Researcher: A phenylalanine on a loop stands out in the mostly helical site on this target, a bacterial Antitoxin SocA-like Panacea domain-containing protein.

The target sequence is: MLTAKQVAEYFLTKADPEVGDEISNLKLQKLCYYAQGFSLALYDRPLFSGEIQAWMHGPVIPEIYHCYKENGSKGISAPEGLDFSSYDEDTRELLDEVFDVYGQFSAWKLRNMTHEEAPWIDAWDPDRGASVITHASLGKFFKGRLNG

The starting 93-residue minibinder is: MDEDDETDPNFPLDDPANRALFERLAAQTLAQAERMLGRPLTADEVRAVRRIVLRYLRRRRGRPNPRPHVIYFHAAGMYLAAEAEEARRRAGR

Structure prediction before any mutation:
Amino acid sequence: MLTAKQVAEYFLTKADPEVGDEISNLKLQKLCYYAQGFSLALYDRPLFSGEIQAWMHGPVIPEIYHCYKENGSKGISAPEGLDFSSYDEDTRELLDEVFDVYGQFSAWKLRNMTHEEAPWIDAWDPDRGASVITHASLGKFFKGRLNG
Amino acid sequence: MDEDDETDPNFPLDDPANRALFERLAAQTLAQAERMLGRPLTADEVRAVRRIVLRYLRRRRGRPNPRPHVIYFHAAGMYLAAEAEEARRRAGR
């Protein structure tokens, strides 16, 4: 099981700045959210430790959000010199698939997509804010989509 | 659809094997999107789904995940659901 930061760093390294492919904090949150959801659906295990919360603009992993808060809405620079050899093959395959599918969408499009999904809809409470999106809610939703 | 799709070095569509793979995955994804939305897709929605599949194949260099993953089916369906909701809000509904 990875840390939330390790998942985020993998995605940031996948971005290619030579083609203008950059990841904002908002987009990073959505990519990590989808990776966790599909890990629970495909492998019955969380990909990373750390809680996911329903915020106004969709699911957020607070640990990752605070790591990159100083970037504001700007793209986050890829870290240098990271070694992913300790990530098992199924983990890298999942992260690559999530990036190659969901990474093609803008942060705002991903945000709008999450607003149509039960994990965010069921957890979002505008009066209280920051409600937890449970692993059970994620597993139920994403496993149901795999079955059709 | 971008005319450069025919010659894209990561997944050129002028290669008959690439065209066949793209058309098969696109057809499967369109069918799933129609099931999710419960209605026929508009021409714009068909184009959007086909672009999603093509961009995925370009990022994968023509080598989609060999296990049957439904991740791009889910992404295409939720993309269209979000588009429809956005359009409804703009129409004042």

Modeller: That is the target's Phe105, which the binder meets with helices 3 and 4. Every structure, gain, loss and neutral effect here is computed rather than measured.

Researcher: What does the binder change Ala75Met do to complex formation?

Modeller: It is predicted to be strongly disfavoured. Ala75, in helix 4, rests against the target's Tyr102 and Phe105. Methionine also reaches target Val101, but binder Ile52 loses hold of target Gln104, suggesting that the bulk disturbs the surrounding fit.

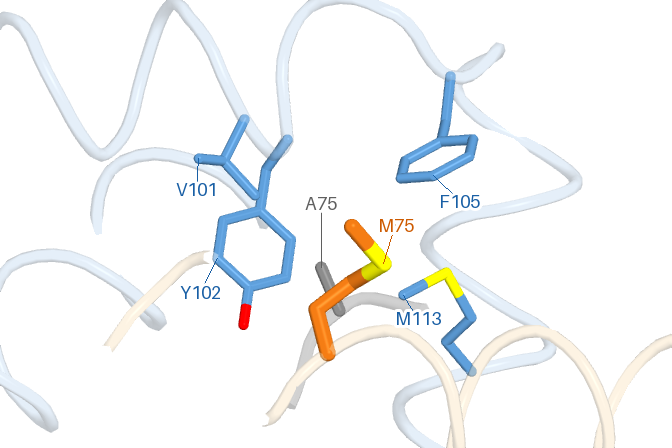
Ala75Met, with the old side chain gray, the new one orange, and target Val101, Tyr102, Phe105 and Met113 blue. Here and below, any dashes link polar atoms that lie close in one sampled model; a bond that most other predictions lack is treated as absent in the text.

Researcher: Ile52Thr + Tyr79Asp would impair recognition. True or false?

Modeller: True, severely so in the prediction. Ile52, in helix 3, lies against target Gln104 and Phe105, while Tyr79 covers target Phe105, Lys109 and Met113. The variant has no reliable placement. Polar replacements probably suit this greasy patch poorly, though this step cannot apportion blame.

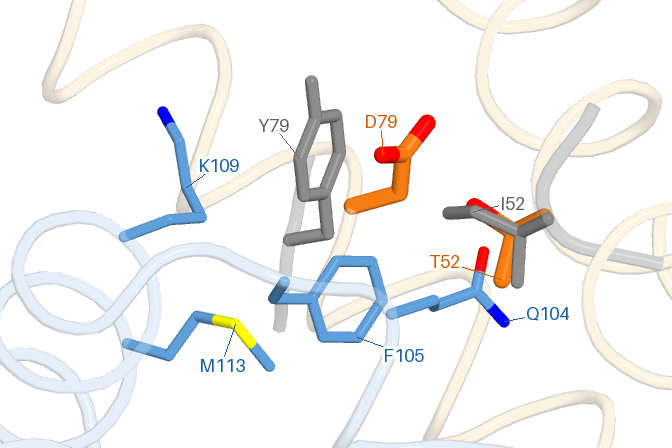
Ile52Thr + Tyr79Asp laid onto the earlier pose, with target Gln104, Phe105, Lys109 and Met113.

Researcher: Is the Tyr56Gln variant going to bind worse?

Modeller: Yes, it is expected to bind far worse. Tyr56, in helix 3, hydrogen-bonds to target Glu97 and lies across Asp100 and Val101. Glutamine can hydrogen-bond but lacks the broad ring, which may be why no dependable pose emerges.

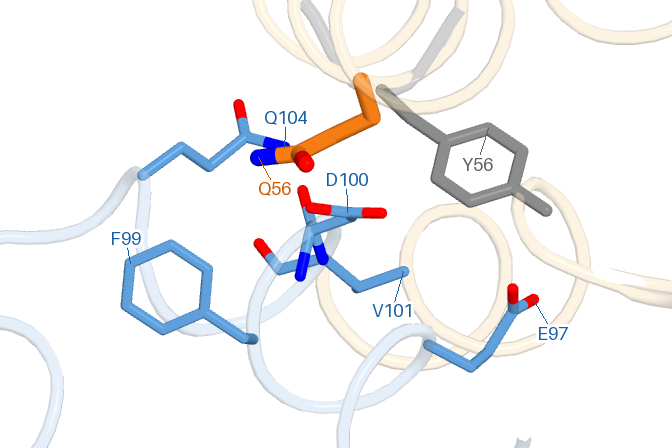
Tyr56Gln laid onto the earlier pose, with target Glu97, Asp100 and Val101.

Researcher: Verdict on Tyr56His?

Modeller: Predicted to be very detrimental, again without a trustworthy pose. A ring alone seems insufficient: histidine is shorter and may be unable to cover target Val101 while reaching Glu97.

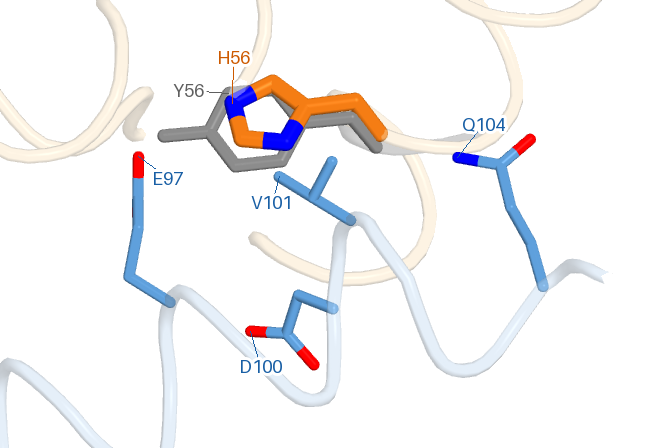
Tyr56His laid onto the earlier pose, with target Glu97, Asp100, Val101 and Gln104.

Researcher: Is Ala81Ile a gain-of-affinity change?

Modeller: Yes, predicted affinity improves, and this variant replaces the start as the current lead. Ala81, in helix 4, only grazes target Glu116, whereas isoleucine packs against it, plausibly along the side chain's carbon stem. Binder His74 also trades its hydrogen bond to target Tyr102 for one to the Arg145 backbone.

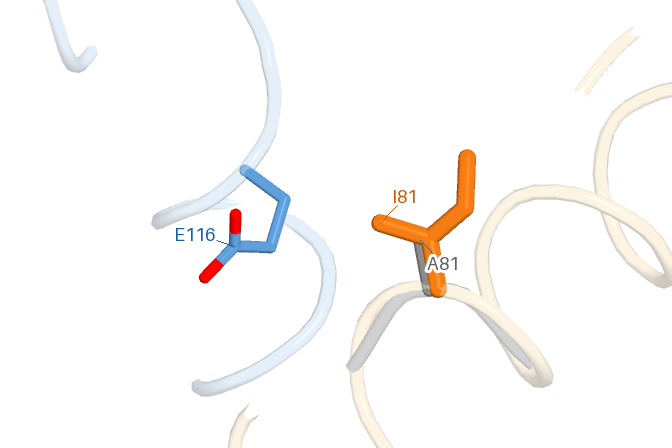
Ala81Ile beside target Glu116.

Researcher: Does Ile52Phe confer improved recognition?

Modeller: No, modelled recognition worsens. Phenylalanine still touches target Gln104 and Phe105, but the hydrogen bond from its backbone to Gln104 is gone. The ring may fit awkwardly, and new salt bridges elsewhere do not make up the difference.

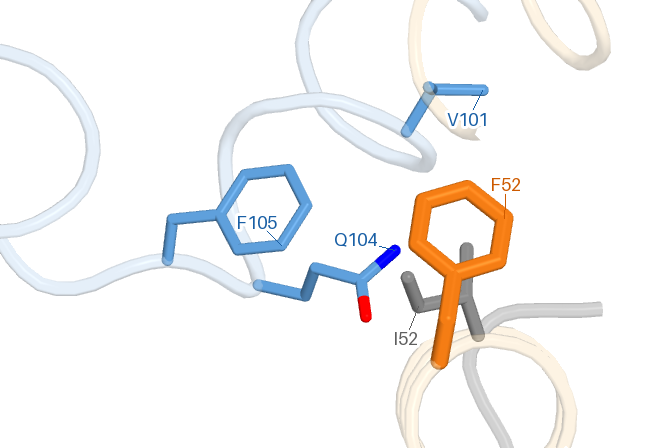
Ile52Phe with target Val101, Gln104 and Phe105.

Researcher: How does Tyr79Val affect complex formation?

Modeller: It is predicted to be heavily disfavoured, with no credible docking. Valine is hydrophobic but probably too short to reach from helix 4 across target Phe105, Lys109 and Met113 as tyrosine does.

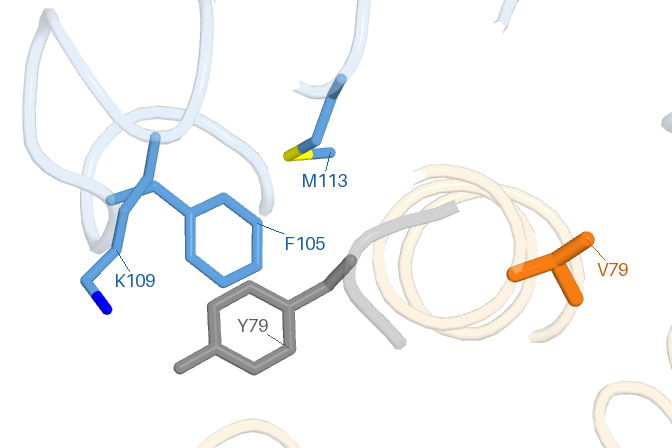
Tyr79Val laid onto the earlier pose, with target Phe105, Lys109 and Met113.

Researcher: Ile52Val would impair recognition. True or false?

Modeller: True, predicted recognition falls sharply. Valine keeps the contact with target Phe105 but loses both the packing and the hydrogen bond with Gln104. Isoleucine's extra carbon appears to help span these neighbours.

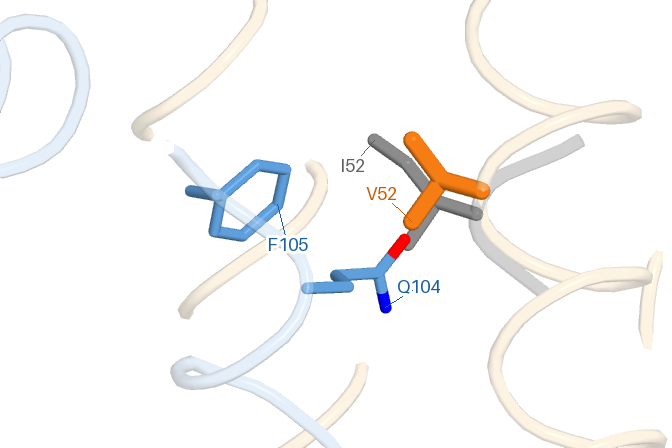
Ile52Val with target Gln104 and Phe105.

Researcher: Will the Arg67Glu variant bind worse?

Modeller: No, it is predicted to bind better, and the change joins Ala81Ile in the current lead. This loop position gives up a salt bridge to target Asp90, and glutamate finds no lasting partner. Binder Arg59 gains a hydrogen bond to the target's Gly103 backbone, while binder Arg60 loses its salt bridge to target Asp100. These contacts do not clearly explain the gain.

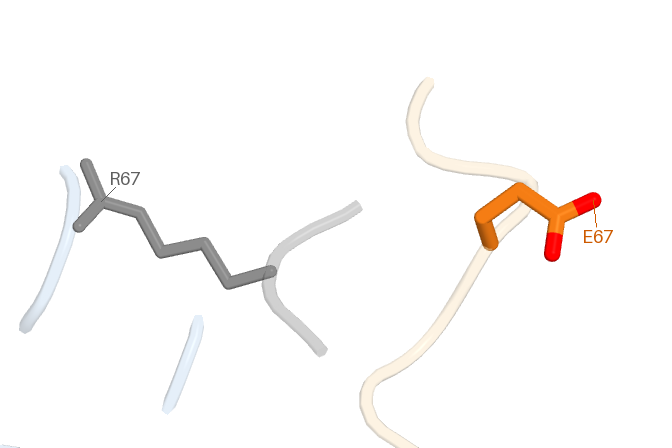
Arg67Glu, with the old binder laid onto the new pose and no target residue near enough to draw.

Researcher: Verdict on Ile52Leu + Arg63Asn?

Modeller: Highly detrimental, by prediction. Leucine retains target Phe105 but lets go of Gln104, as valine does. In the binder's loop, asparagine forfeits arginine's salt bridges to target Glu97 and Asp100, although a like-charge approach to target Lys14 also disappears. Either change could be responsible.

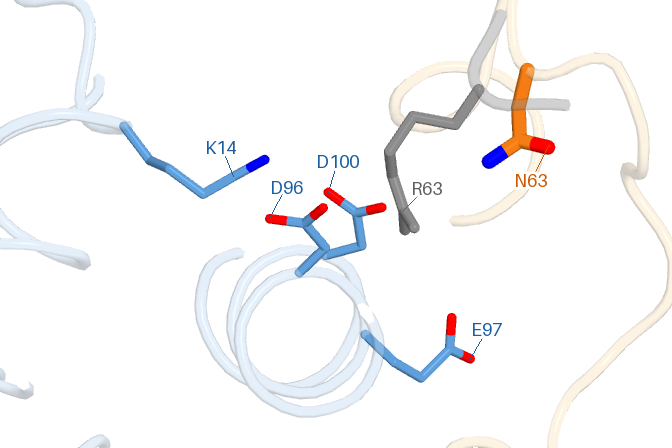
Arg63Asn with target Lys14, Asp96, Glu97 and Asp100.

Researcher: Does His74Ala raise affinity?

Modeller: No, it greatly reduces computed affinity. In the current lead, this helix 4 histidine nestles against target Phe38, Phe141 and Arg145. Alanine touches Leu146 but misses Phe141, the binder shifts, and its Ile52 separates from target Gln104. The ring probably helps seat the helix.

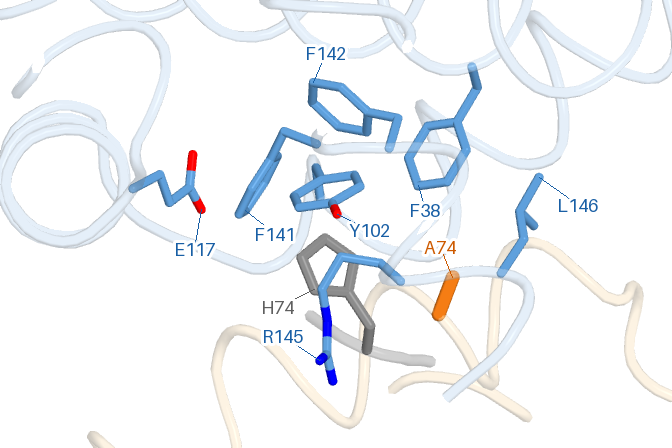
His74Ala with target Phe38, Tyr102, Phe141, Phe142, Arg145 and Leu146.

Researcher: Does Gln32Ala + Ala75Gly improve recognition?

Modeller: No, it is predicted to worsen greatly. Gln32, in helix 2, only brushes target Arg145 and Gly148, and alanine makes no stable contact. Gly75 replaces packing against target Tyr102 with a backbone hydrogen bond. Losing the methyl group and loosening the helix could both hurt, but neither change is tested alone.

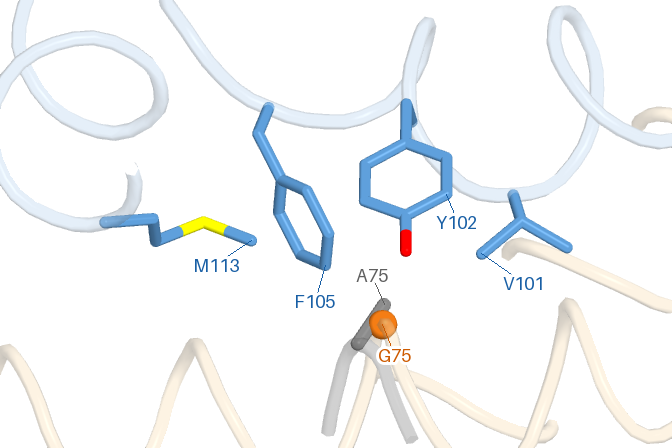
Ala75Gly with target Val101, Tyr102, Phe105 and Met113.

Researcher: What is the effect of Ile71Phe on complex formation?

Modeller: It is predicted to be about unaffected, so the current lead stays. Here Ile71, in helix 4, touches target Phe38 and Leu146, while phenylalanine touches Leu42 and Leu146. One hydrophobic contact seems to stand in for another.

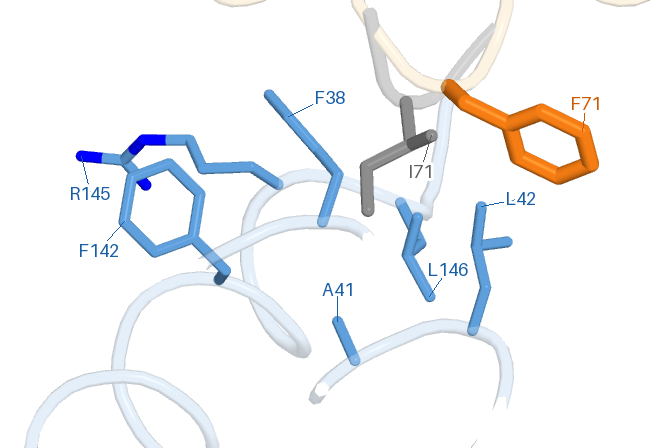
Ile71Phe with target Phe38, Leu42 and Leu146.

Researcher: Tyr56Leu would impair recognition. True or false?

Modeller: True, the expected loss is large, and the binder's placement becomes uncertain. Leucine offers a greasy surface but no hydroxyl for target Glu97. Taken with glutamine and histidine, this suggests the position needs tyrosine's combination of reach, flat surface and hydrogen bonding.

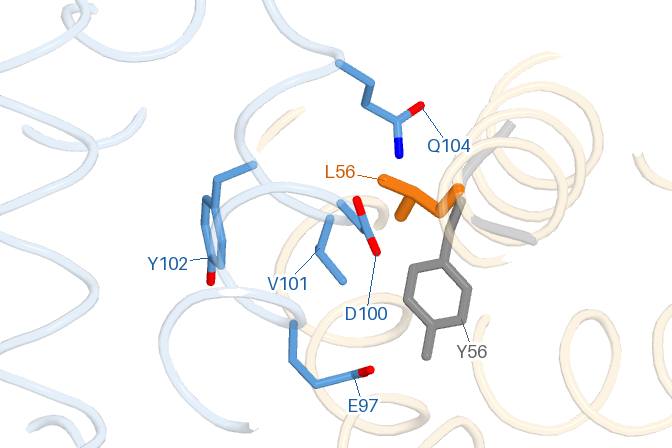
Tyr56Leu laid onto the earlier pose, with target Glu97, Asp100 and Val101.

Researcher: Is Ile52Thr on its own going to bind worse?

Modeller: Yes, far worse in the prediction, with no convincing pose even though binder Tyr79 is intact. Threonine branches like isoleucine but is shorter and polar, probably a poor match for target Phe105 and the stem of Gln104.

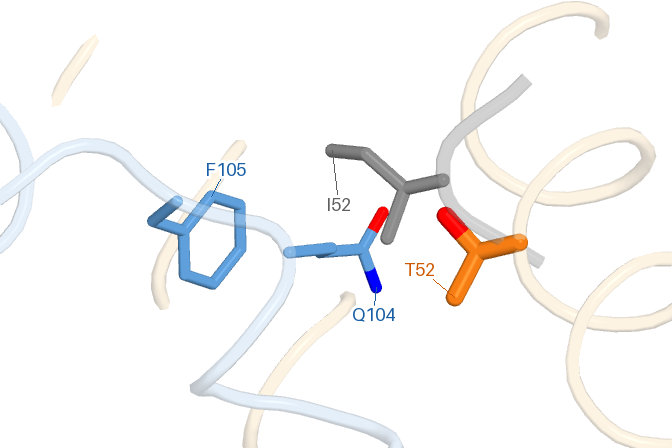
Ile52Thr with target Gln104 and Phe105.

Researcher: Verdict on Pro68Tyr + Tyr72Leu?

Modeller: Predicted to be beneficial, and both enter the current lead. The loop's Pro68 scarcely reaches target Glu97, whereas tyrosine lies against Leu42, Glu93, Leu94 and Glu97 and hydrogen-bonds to Tyr43. In helix 4, Tyr72 contacts target Phe38, Leu42 and Glu97, while leucine sits on Val101. The smaller residue may make room for the new ring, though their contributions cannot be separated. Binder Arg60 and Glu86 also regain salt bridges to target Asp100 and Lys109, respectively.

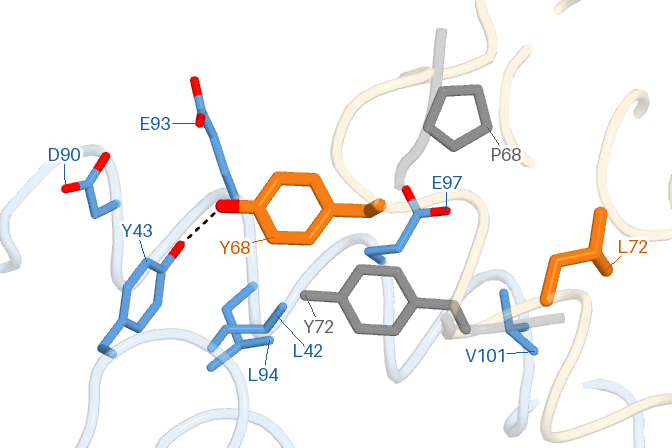
Pro68Tyr + Tyr72Leu with target Leu42, Tyr43, Glu93, Leu94, Glu97 and Val101.

Researcher: Which design ranks best overall?

Modeller: The one carrying Arg67Glu + Pro68Tyr + Tyr72Leu + Ala81Ile. It ranks far above the start, with a confidently predicted interface.

Its sequence is: MDEDDETDPNFPLDDPANRALFERLAAQTLAQAERMLGRPLTADEVRAVRRIVLRYLRRRRGRPNPEYHVILFHAAGMYLIAEAEEARRRAGR

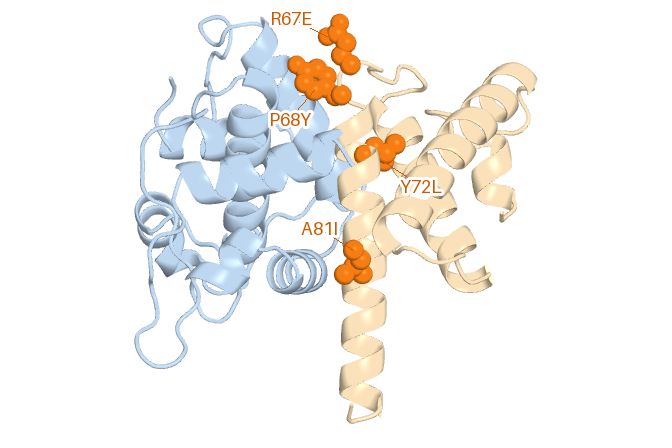
The whole final complex, with the target pale blue, the binder pale orange, and side chains that differ from the start as orange spheres.

Researcher: So what does this target want from a binder?

Modeller: The predictions favour closely fitted side chains around its Phe105: isoleucine at binder position 52, which also holds target Gln104, and tyrosine at 79, extending to target Lys109 and Met113. They also favour tyrosine at 56 for target Glu97 and Val101, histidine at 74 among the target's phenylalanines, and a small alanine at 75 against target Tyr102.

Around that core, they prefer isoleucine at binder position 81, glutamate over arginine at 67, and tyrosine at 68 paired with leucine at 72. Position 71 accepts isoleucine or phenylalanine. In the best model, binder Arg59 and Arg60 face the target's acidic residues, while binder Glu83 and Glu86 pair with its Lys109.

The predictions argue against shortening, enlarging or adding polarity at binder position 52, replacing the rings at 56, 74 or 79, and crowding position 75.